The target is the type II secretion system pilot lipoprotein GspS from an unclassified Pantoea.

Target sequence: MKMTNRLRTCVFVFLATALSGCQQHPPAKTLQPQQLNQLSALVAGSNWTRDYCQRSDIPDQQTLMRGALGQAKTRGWNTAQIEPQMLSNAINQRYAALTKDNQTNAQKCAALNVAIAPFLSHMRG

Starting nanobody binder, numbered sequentially: QVQLVESGGGLVQAGGSLRLSCTASGYTGSIDLQAWYRQAPGKERELVAAILFTGLTYYADSVKGRFTISRDNTKNTVSLQMDSLKPEDTAVYYCNANALSGGFIFFDDFWGQGTQVTVSS

Backbone model:
């Protein structure tokens, strides 16, 4: 698992050096739209996997939202500017985009099961 | 590899207008989120405006009613119309894109080189 993906890596890897060459998002009073992208994609992908990949063990959306926001907080993200309705709206639209994606359901399920596994595993702990 | 190119910066008198543009190239998928940030001398970089993959827009309080973000998905271009400019809007403006990279849930973050906006009093 690459927990140092490009978005998260830039935010945390360069914290101690604070160089202008790597764009550091301050923990801020304002919306962090990249965080909304990541959180909504994670929950929508999990919802879709539950619904289309015979993963009835995956909990409901509200539980997934709480889990995703909790993990964001442990990473030091300030989620206060992410209103629940804003996140829910983004989740629903990403879910629709997943459904319309022209890969087969089998291909989507294979990719999503791999991608969401660390998130789901951490939620149980 | 994705590259973001800004244009439209420059010098303008207070009360004037500028239109910034940012074009993404080298990407074969869809770019989900596009944003403008700015950094004034001695200050931290701040989010100015964003347009989300949903079409929803966000504006910092300091620019609401004066700035408008828009996107042309057919050309992978995002624009920032800046009206009623004030000296405190003086900054380097950076284009940002957040694009889906794999697994339906992973994103890459891309930045332009920045364009100077200077508002004279």
């Amino acid at each position: 698992m690459k927990m140092t993906n490009r978005l998260r890596t830039c935010v945390f890897v360069f914290l101690a050096t604070a160089l202008s060459g790597c764009q550091q998002h301050p923990p801020a009073k304002t919306l962090q739209p990249q965080q909304l992208n990541q959180l909504s994609a994670l929950v929508a992908g999990s919802n879709w996997t539950r619904d289309y990949c015979q993963r009835s063990d995956i909990p409901d959306q509200q539980t997934l939202m709480r889990g995703a926001l909790g993990q964001a907080k442990t990473r030091g993200w300030n989620t206060a500017q992410i209103e629940p309705q804003m996140l829910s709206n983004a989740i629903n639209q990403r879910y629709a985009a997943l459904t319309k994606d022209n890969q087969t359901n089998a291909q989507k399920c294979a990719a999503l099961n791999v991608a969401i596994a660390p998130f789901l595993s951490h939620m149980r702990g | 590899q994705v590259q973001l190119v800004e244009s439209g910066g420059g010098l303008v008198q207070a009360g004037g207008s500028l239109r910034l543009s940012c074009t993404a190239s080298g990407y074969t998928g869809s770019i989900d989120l596009q944003a403008w940030y700015r950094q004034a001398p001695g200050k931290e970089r701040e989010l100015v405006a964003a347009i989300l993959f949903t079409g929803l827009t966000y504006y910092a309080d300091s620019v609401k009613g004066r700035f408008t973000i828009s996107r042309d998905n057919t050309k992978n271009t995002v624009s920032l119309q800046m009206d009623s400019l004030k000296p405190e809007d003086t900054a380097v403006y950076y284009c940002n894109a957040n694009a889906l990279s794999g697994g339906f849930i992973f994103f890459d973050d891309f930045w332009g080189q920045g364009t100077q906006v200077t508002v004279s009093s």

All structures here, and all verdicts on whether binding improves, worsens or holds, are computed rather than measured.

What happens when the binder's CDR3 takes F to E at position 104 and F to S at position 107? F104 lies among target L98, D101, Q103, K108, A111 and L112, while F107 meets target N37, Q38, A41 and R94. The predicted effect is strongly negative. No reliable binding arrangement emerges, probably because small or charged groups cannot replace the surface these rings bury.

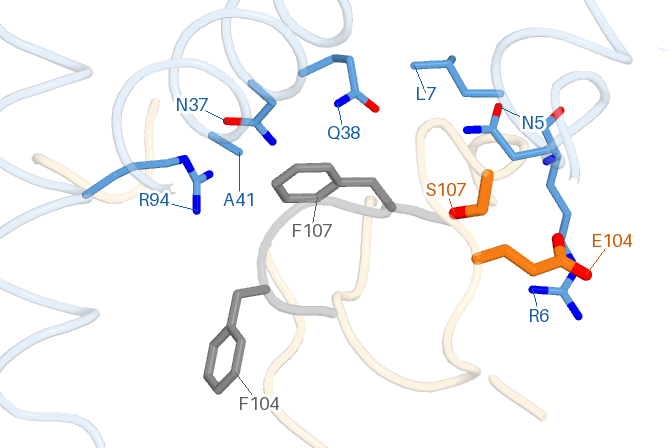
F to E at 104 and F to S at 107, overlaid on the earlier pose near target N37, Q38, A41 and R94, with old side chains gray, new ones orange and target residues blue. Throughout, dashed lines are the polar contacts of just the one model drawn; the text goes by what most predictions agree on, which may be fewer bonds.

What about L to P at position 33 in CDR1, with G to V at position 103 in CDR3? Binder L33 rests against target P33 and N37, and G103 grazes target L112 and A115. Predicted affinity falls sharply. The binder cannot be placed with confidence, and either mutation might strain its loop's backbone.

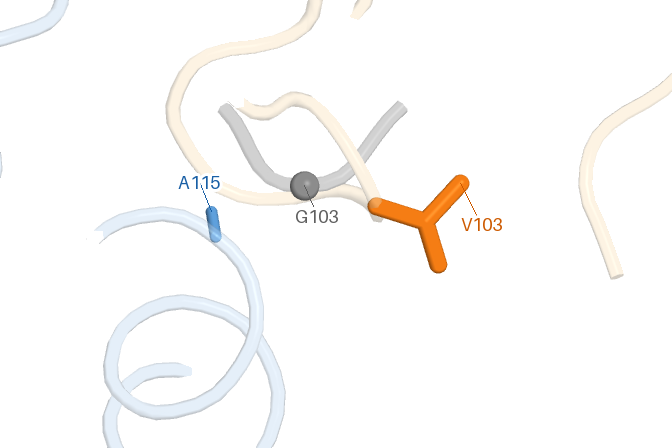
G to V at 103, beside target A115.

How does D to S at position 32 fare alone? Binder D32 forms a salt bridge with target R94. The modelled interaction gets stronger, and this design becomes the baseline. S32 hydrogen-bonds to both target N37 and R94, although hydrogen bonds to target Q34 and Q38 are lost elsewhere. A small hydroxyl may suit this spot because it serves both partners and costs less to strip of water than a charge.

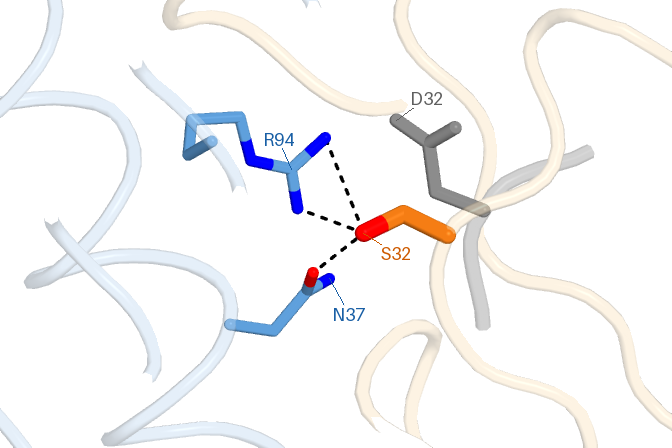
D to S at 32, with target N37 and R94.

What does N to Q at position 98 do? Binder N98, in CDR3, hydrogen-bonds to target N37. The result is a large predicted loss, with no dependable complex. Since glutamine keeps the amide and adds one carbon, the position may have little room for extra length.

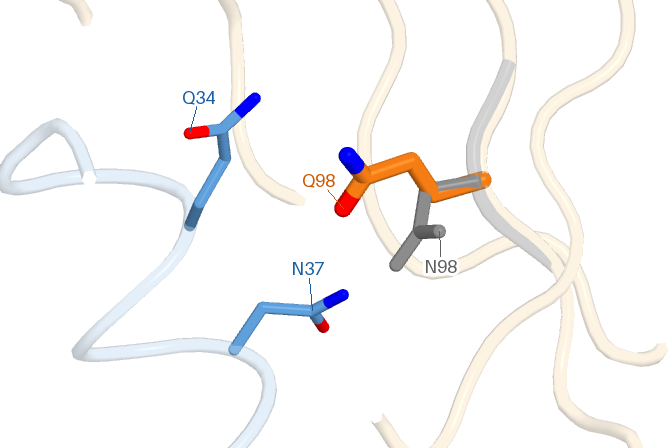
N to Q at 98, overlaid on the earlier pose near target Q34 and N37.

How do G to S at position 103 and F to Y at position 104 compare with the baseline? Binder G103 skims target A111, L112 and A115, and F104 occupies the site around target L98 and L112. The pair is predicted to be advantageous, and both mutations carry forward. S103 remains peripheral, while Y104 keeps most of the ring's contacts and adds a hydrogen bond to target D101. That bond is a plausible cause, though the trial does not isolate it.

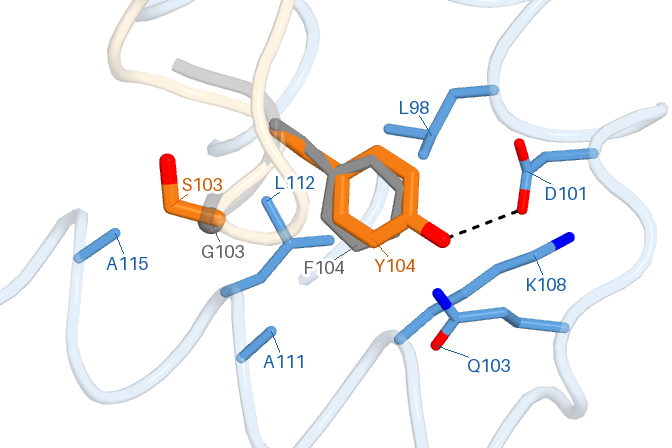
G to S at 103 and F to Y at 104, with target L98, D101, K108, A111 and L112.

What follows from L to V at position 56 and Y to P at position 58, both in CDR2? Binder L56 brushes target L36 and M86, and Y58 leans on target P33. The modelled interaction gets much weaker. No credible placement remains, perhaps because proline removes the ring and disturbs the binder's strand.

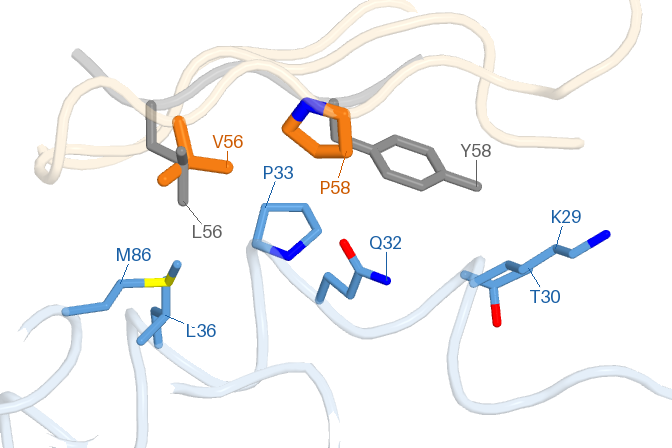
L to V at 56 and Y to P at 58, overlaid on the earlier pose near target P33, L36 and M86.

What comes of Y to F at position 104 with I to V at position 105? Binder Y104 bonds to target D101, and I105 nestles among target L42, L112, A115 and I116. Predicted affinity drops steeply. The binder repositions, and neither new residue holds a lasting contact. Losing a hydroxyl and a methyl group together may loosen the loop's grip.

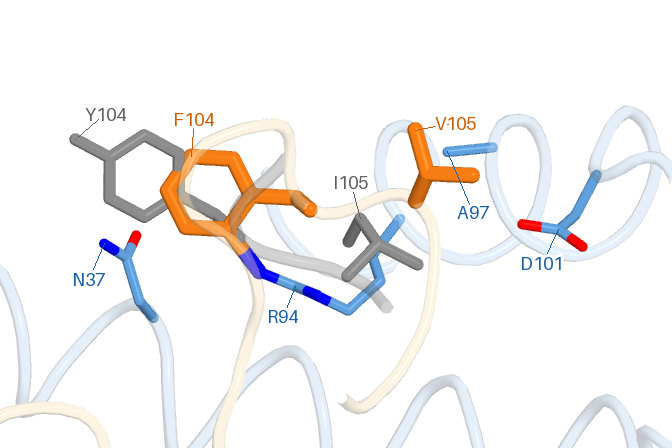
Y to F at 104 and I to V at 105, with the old binder overlaid on the new pose near target R94, A97 and D101.

Where do A to W at position 50 and F to I at position 106 lead? Binder A50, in CDR2, touches target P33, and F106, in CDR3, covers target A115. They are predicted to be very damaging. W50 reaches target P33 and L36, but the binder moves and I106 finds no stable partner. The bulky tryptophan may force that move, despite new hydrogen bonds from the framework.

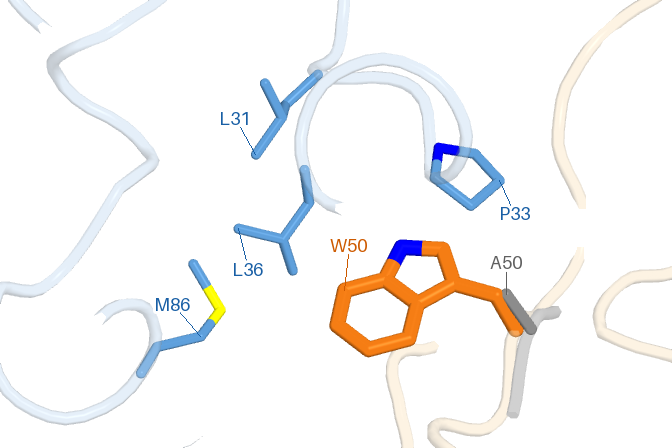
A to W at 50, with the old binder overlaid on the new pose near target P33 and L36.

What if S to D at position 32 and Y to F at position 104 restore the starting residues? Binder S32 bonds to target N37 and R94, and Y104 to target D101. The predicted effect is negative. The binder settles differently and regains the salt bridge to target R94, but these positions lose their bonds to target N37 and D101. This supports the value of the two hydroxyls without separating their contributions.

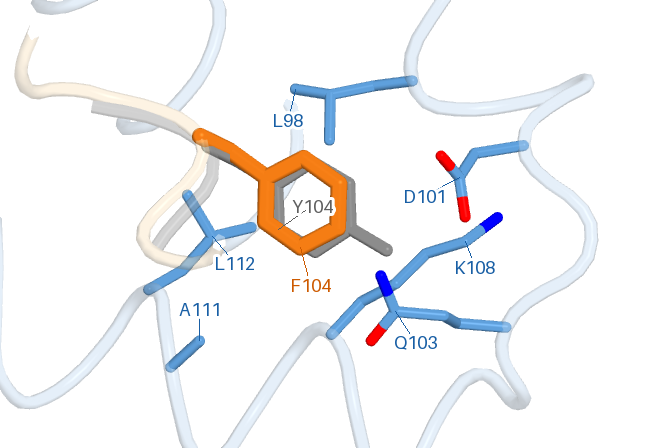
Y to F at 104, among target L98, D101, Q103, K108, A111 and L112.

How does the binder respond to N to D at position 98 and I to E at position 105? N98 bonds to target N37, and I105 fills the nonpolar patch around target L42 and I116. A heavy predicted loss follows, without a trustworthy complex. Burying glutamate among hydrocarbon side chains is likely costly, and aspartate lacks the amide's hydrogen-bond donor.

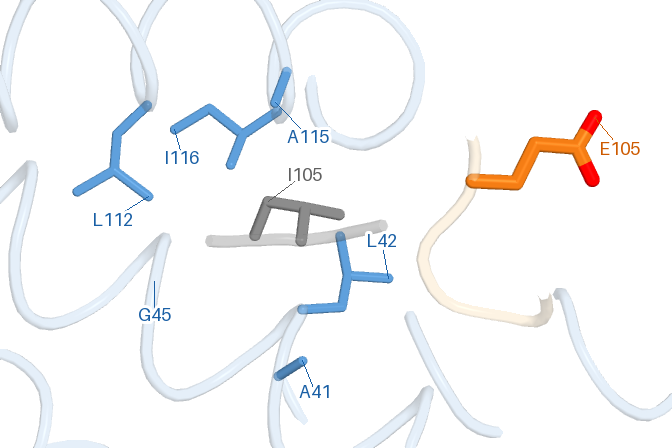
I to E at 105, overlaid on the earlier pose near target L42, L112, A115 and I116.

What is the effect of A to L at position 50 and Y to W at position 58? Both original binder residues contact target P33. Predicted affinity falls a long way. No convincing fit is found, possibly because two larger side chains crowd the same proline.

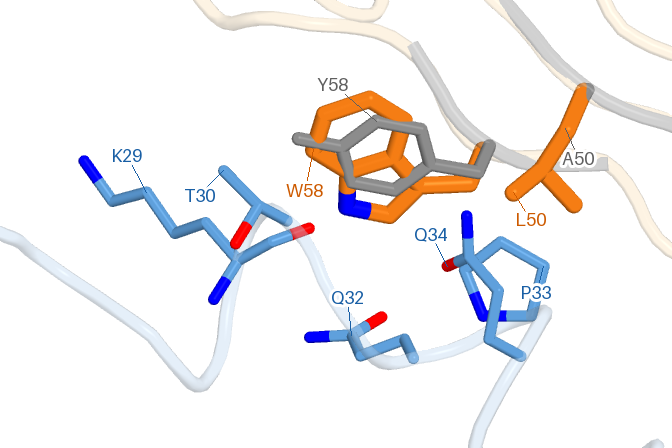
A to L at 50 and Y to W at 58, overlaid on the earlier pose near target Q32, P33 and Q34.

What about F to M at position 53 with Y to D at position 104? Binder F53, in CDR2, lies along target A90, Q93 and R94, while Y104 bonds to target D101. The modelled interaction weakens greatly, leaving the placement uncertain. Both rings are gone, and the new aspartate may be repelled by target D101.

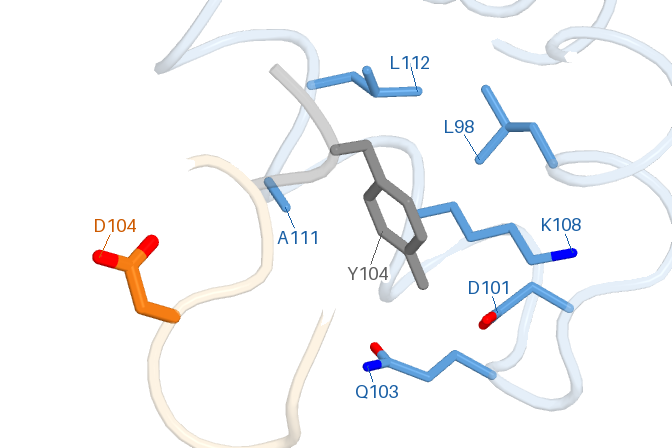
Y to D at 104, overlaid on the earlier pose near target L98, D101, K108 and L112.

How do T to Y at position 54 and L to Y at position 56 perform? Binder T54 meets target A90 and Q93, and L56 only just reaches target L36 and M86. There is a predicted gain, so both join the baseline. Y54 keeps the same partners, while Y56 sits against target Q32, L36 and M86 and hydrogen-bonds to Q32. The rings probably fill space left open before, though the credit cannot be divided.

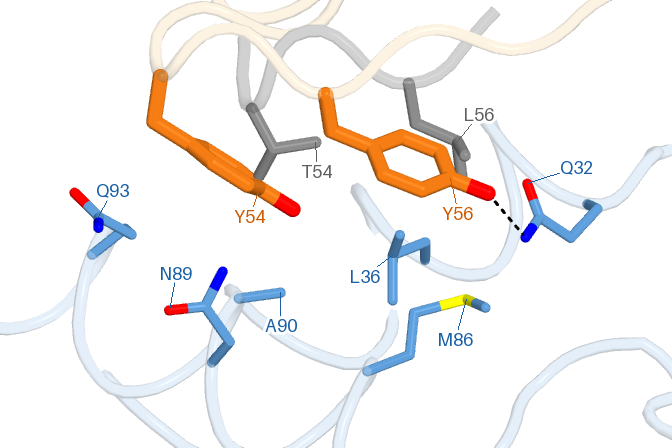
T to Y at 54 and L to Y at 56, with target Q32, L36, M86, A90 and Q93.

What results from A to S at position 50 and S to D at position 103? Binder A50 contacts target P33, and S103 sits at the edge of target A111, L112 and A115. The predicted effect is severely negative. No reliable complex forms in the model, perhaps because both mutations add polarity beside nonpolar surfaces.

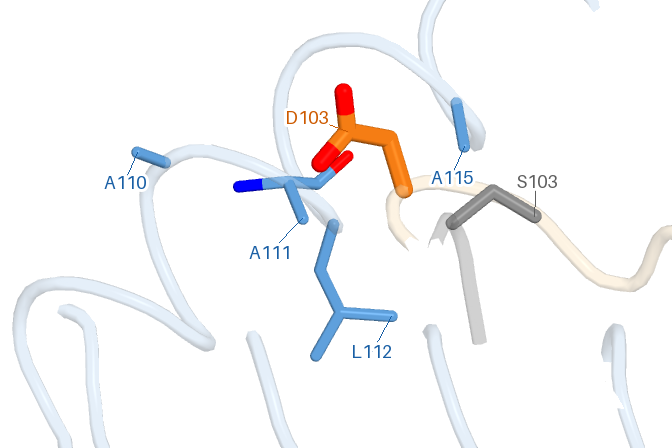
S to D at 103, overlaid on the earlier pose near target A111, L112 and A115.

How does Y to K at position 56 work with I to V at position 105? Binder Y56 engages target Q32, L36 and M86, and I105 spans target L42, L112, A115 and I116. Predicted affinity falls. K56 merely grazes target M86, and V105 keeps target L42 and A115 but loses L112 and I116. Poorer coverage at both sites is the likely reason.

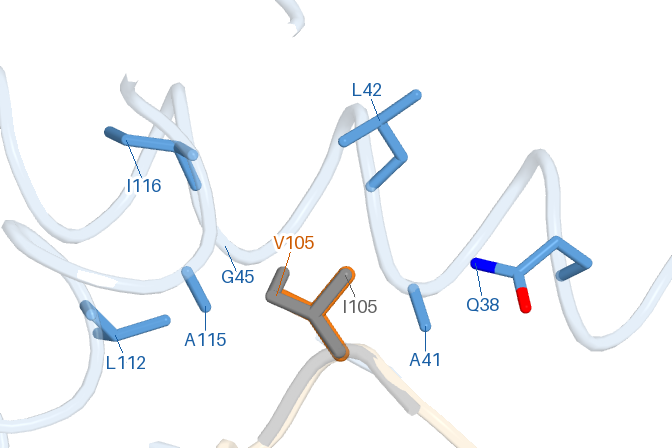
I to V at 105, with target L42, L112, A115 and I116.

What do Y to Q at position 56 and Y to R at position 104 bring? These binder tyrosines hydrogen-bond to target Q32 and D101, respectively, and cover neighboring nonpolar residues. The pair is predicted to be highly damaging, with no well-defined complex. Flexible polar chains could still form bonds, but probably cannot replace the rings' packing.

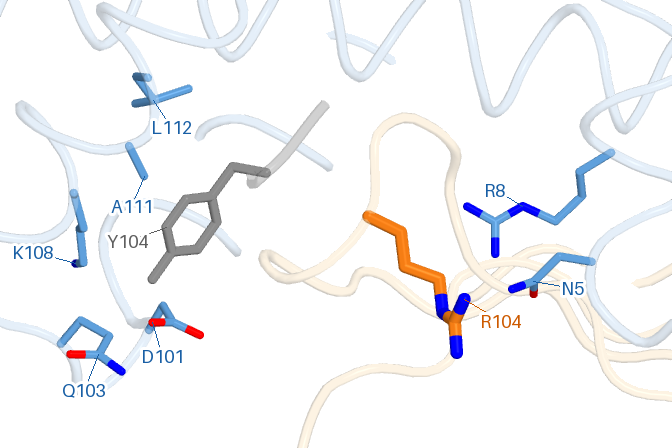
Y to R at 104, overlaid on the earlier pose near target D101, K108, A111 and L112.

The best design overall carries D to S at position 32, T to Y at 54, L to Y at 56, G to S at 103 and F to Y at 104. Its predicted binding is far stronger than the starting nanobody's, and its interface is modelled with confidence.

Final sequence: QVQLVESGGGLVQAGGSLRLSCTASGYTGSISLQAWYRQAPGKERELVAAILFYGYTYYADSVKGRFTISRDNTKNTVSLQMDSLKPEDTAVYYCNANALSGSYIFFDDFWGQGTQVTVSS

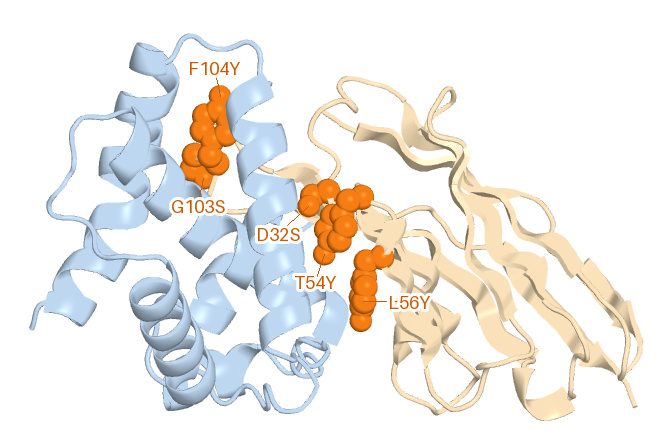
The final complex, with the target pale blue, the binder pale orange and side chains that differ from the start as orange spheres.

Against this target, the predictions favor a binder with aromatic and nonpolar side chains backed by uncharged hydrogen bonds. In CDR3, they favor tyrosine at 104 for the target's L98, D101 and L112 site, isoleucine at 105 for its L42 and I116 patch, and keeping the phenylalanines at 106 and 107. In CDR2, they favor rings at 53 and 54 along target Q93, tyrosines at 56 and 58 near target Q32, and a small alanine at 50 against target P33. Serine at 32 and asparagine at 98 suit the polar region around target N37.

They disfavor charges at binder positions 103 to 105, bulk at 50, proline at 33 or 58, and trading interface rings for flexible chains. Only the mutations at 32 and 98 were tried alone, so the other preferences are less certain.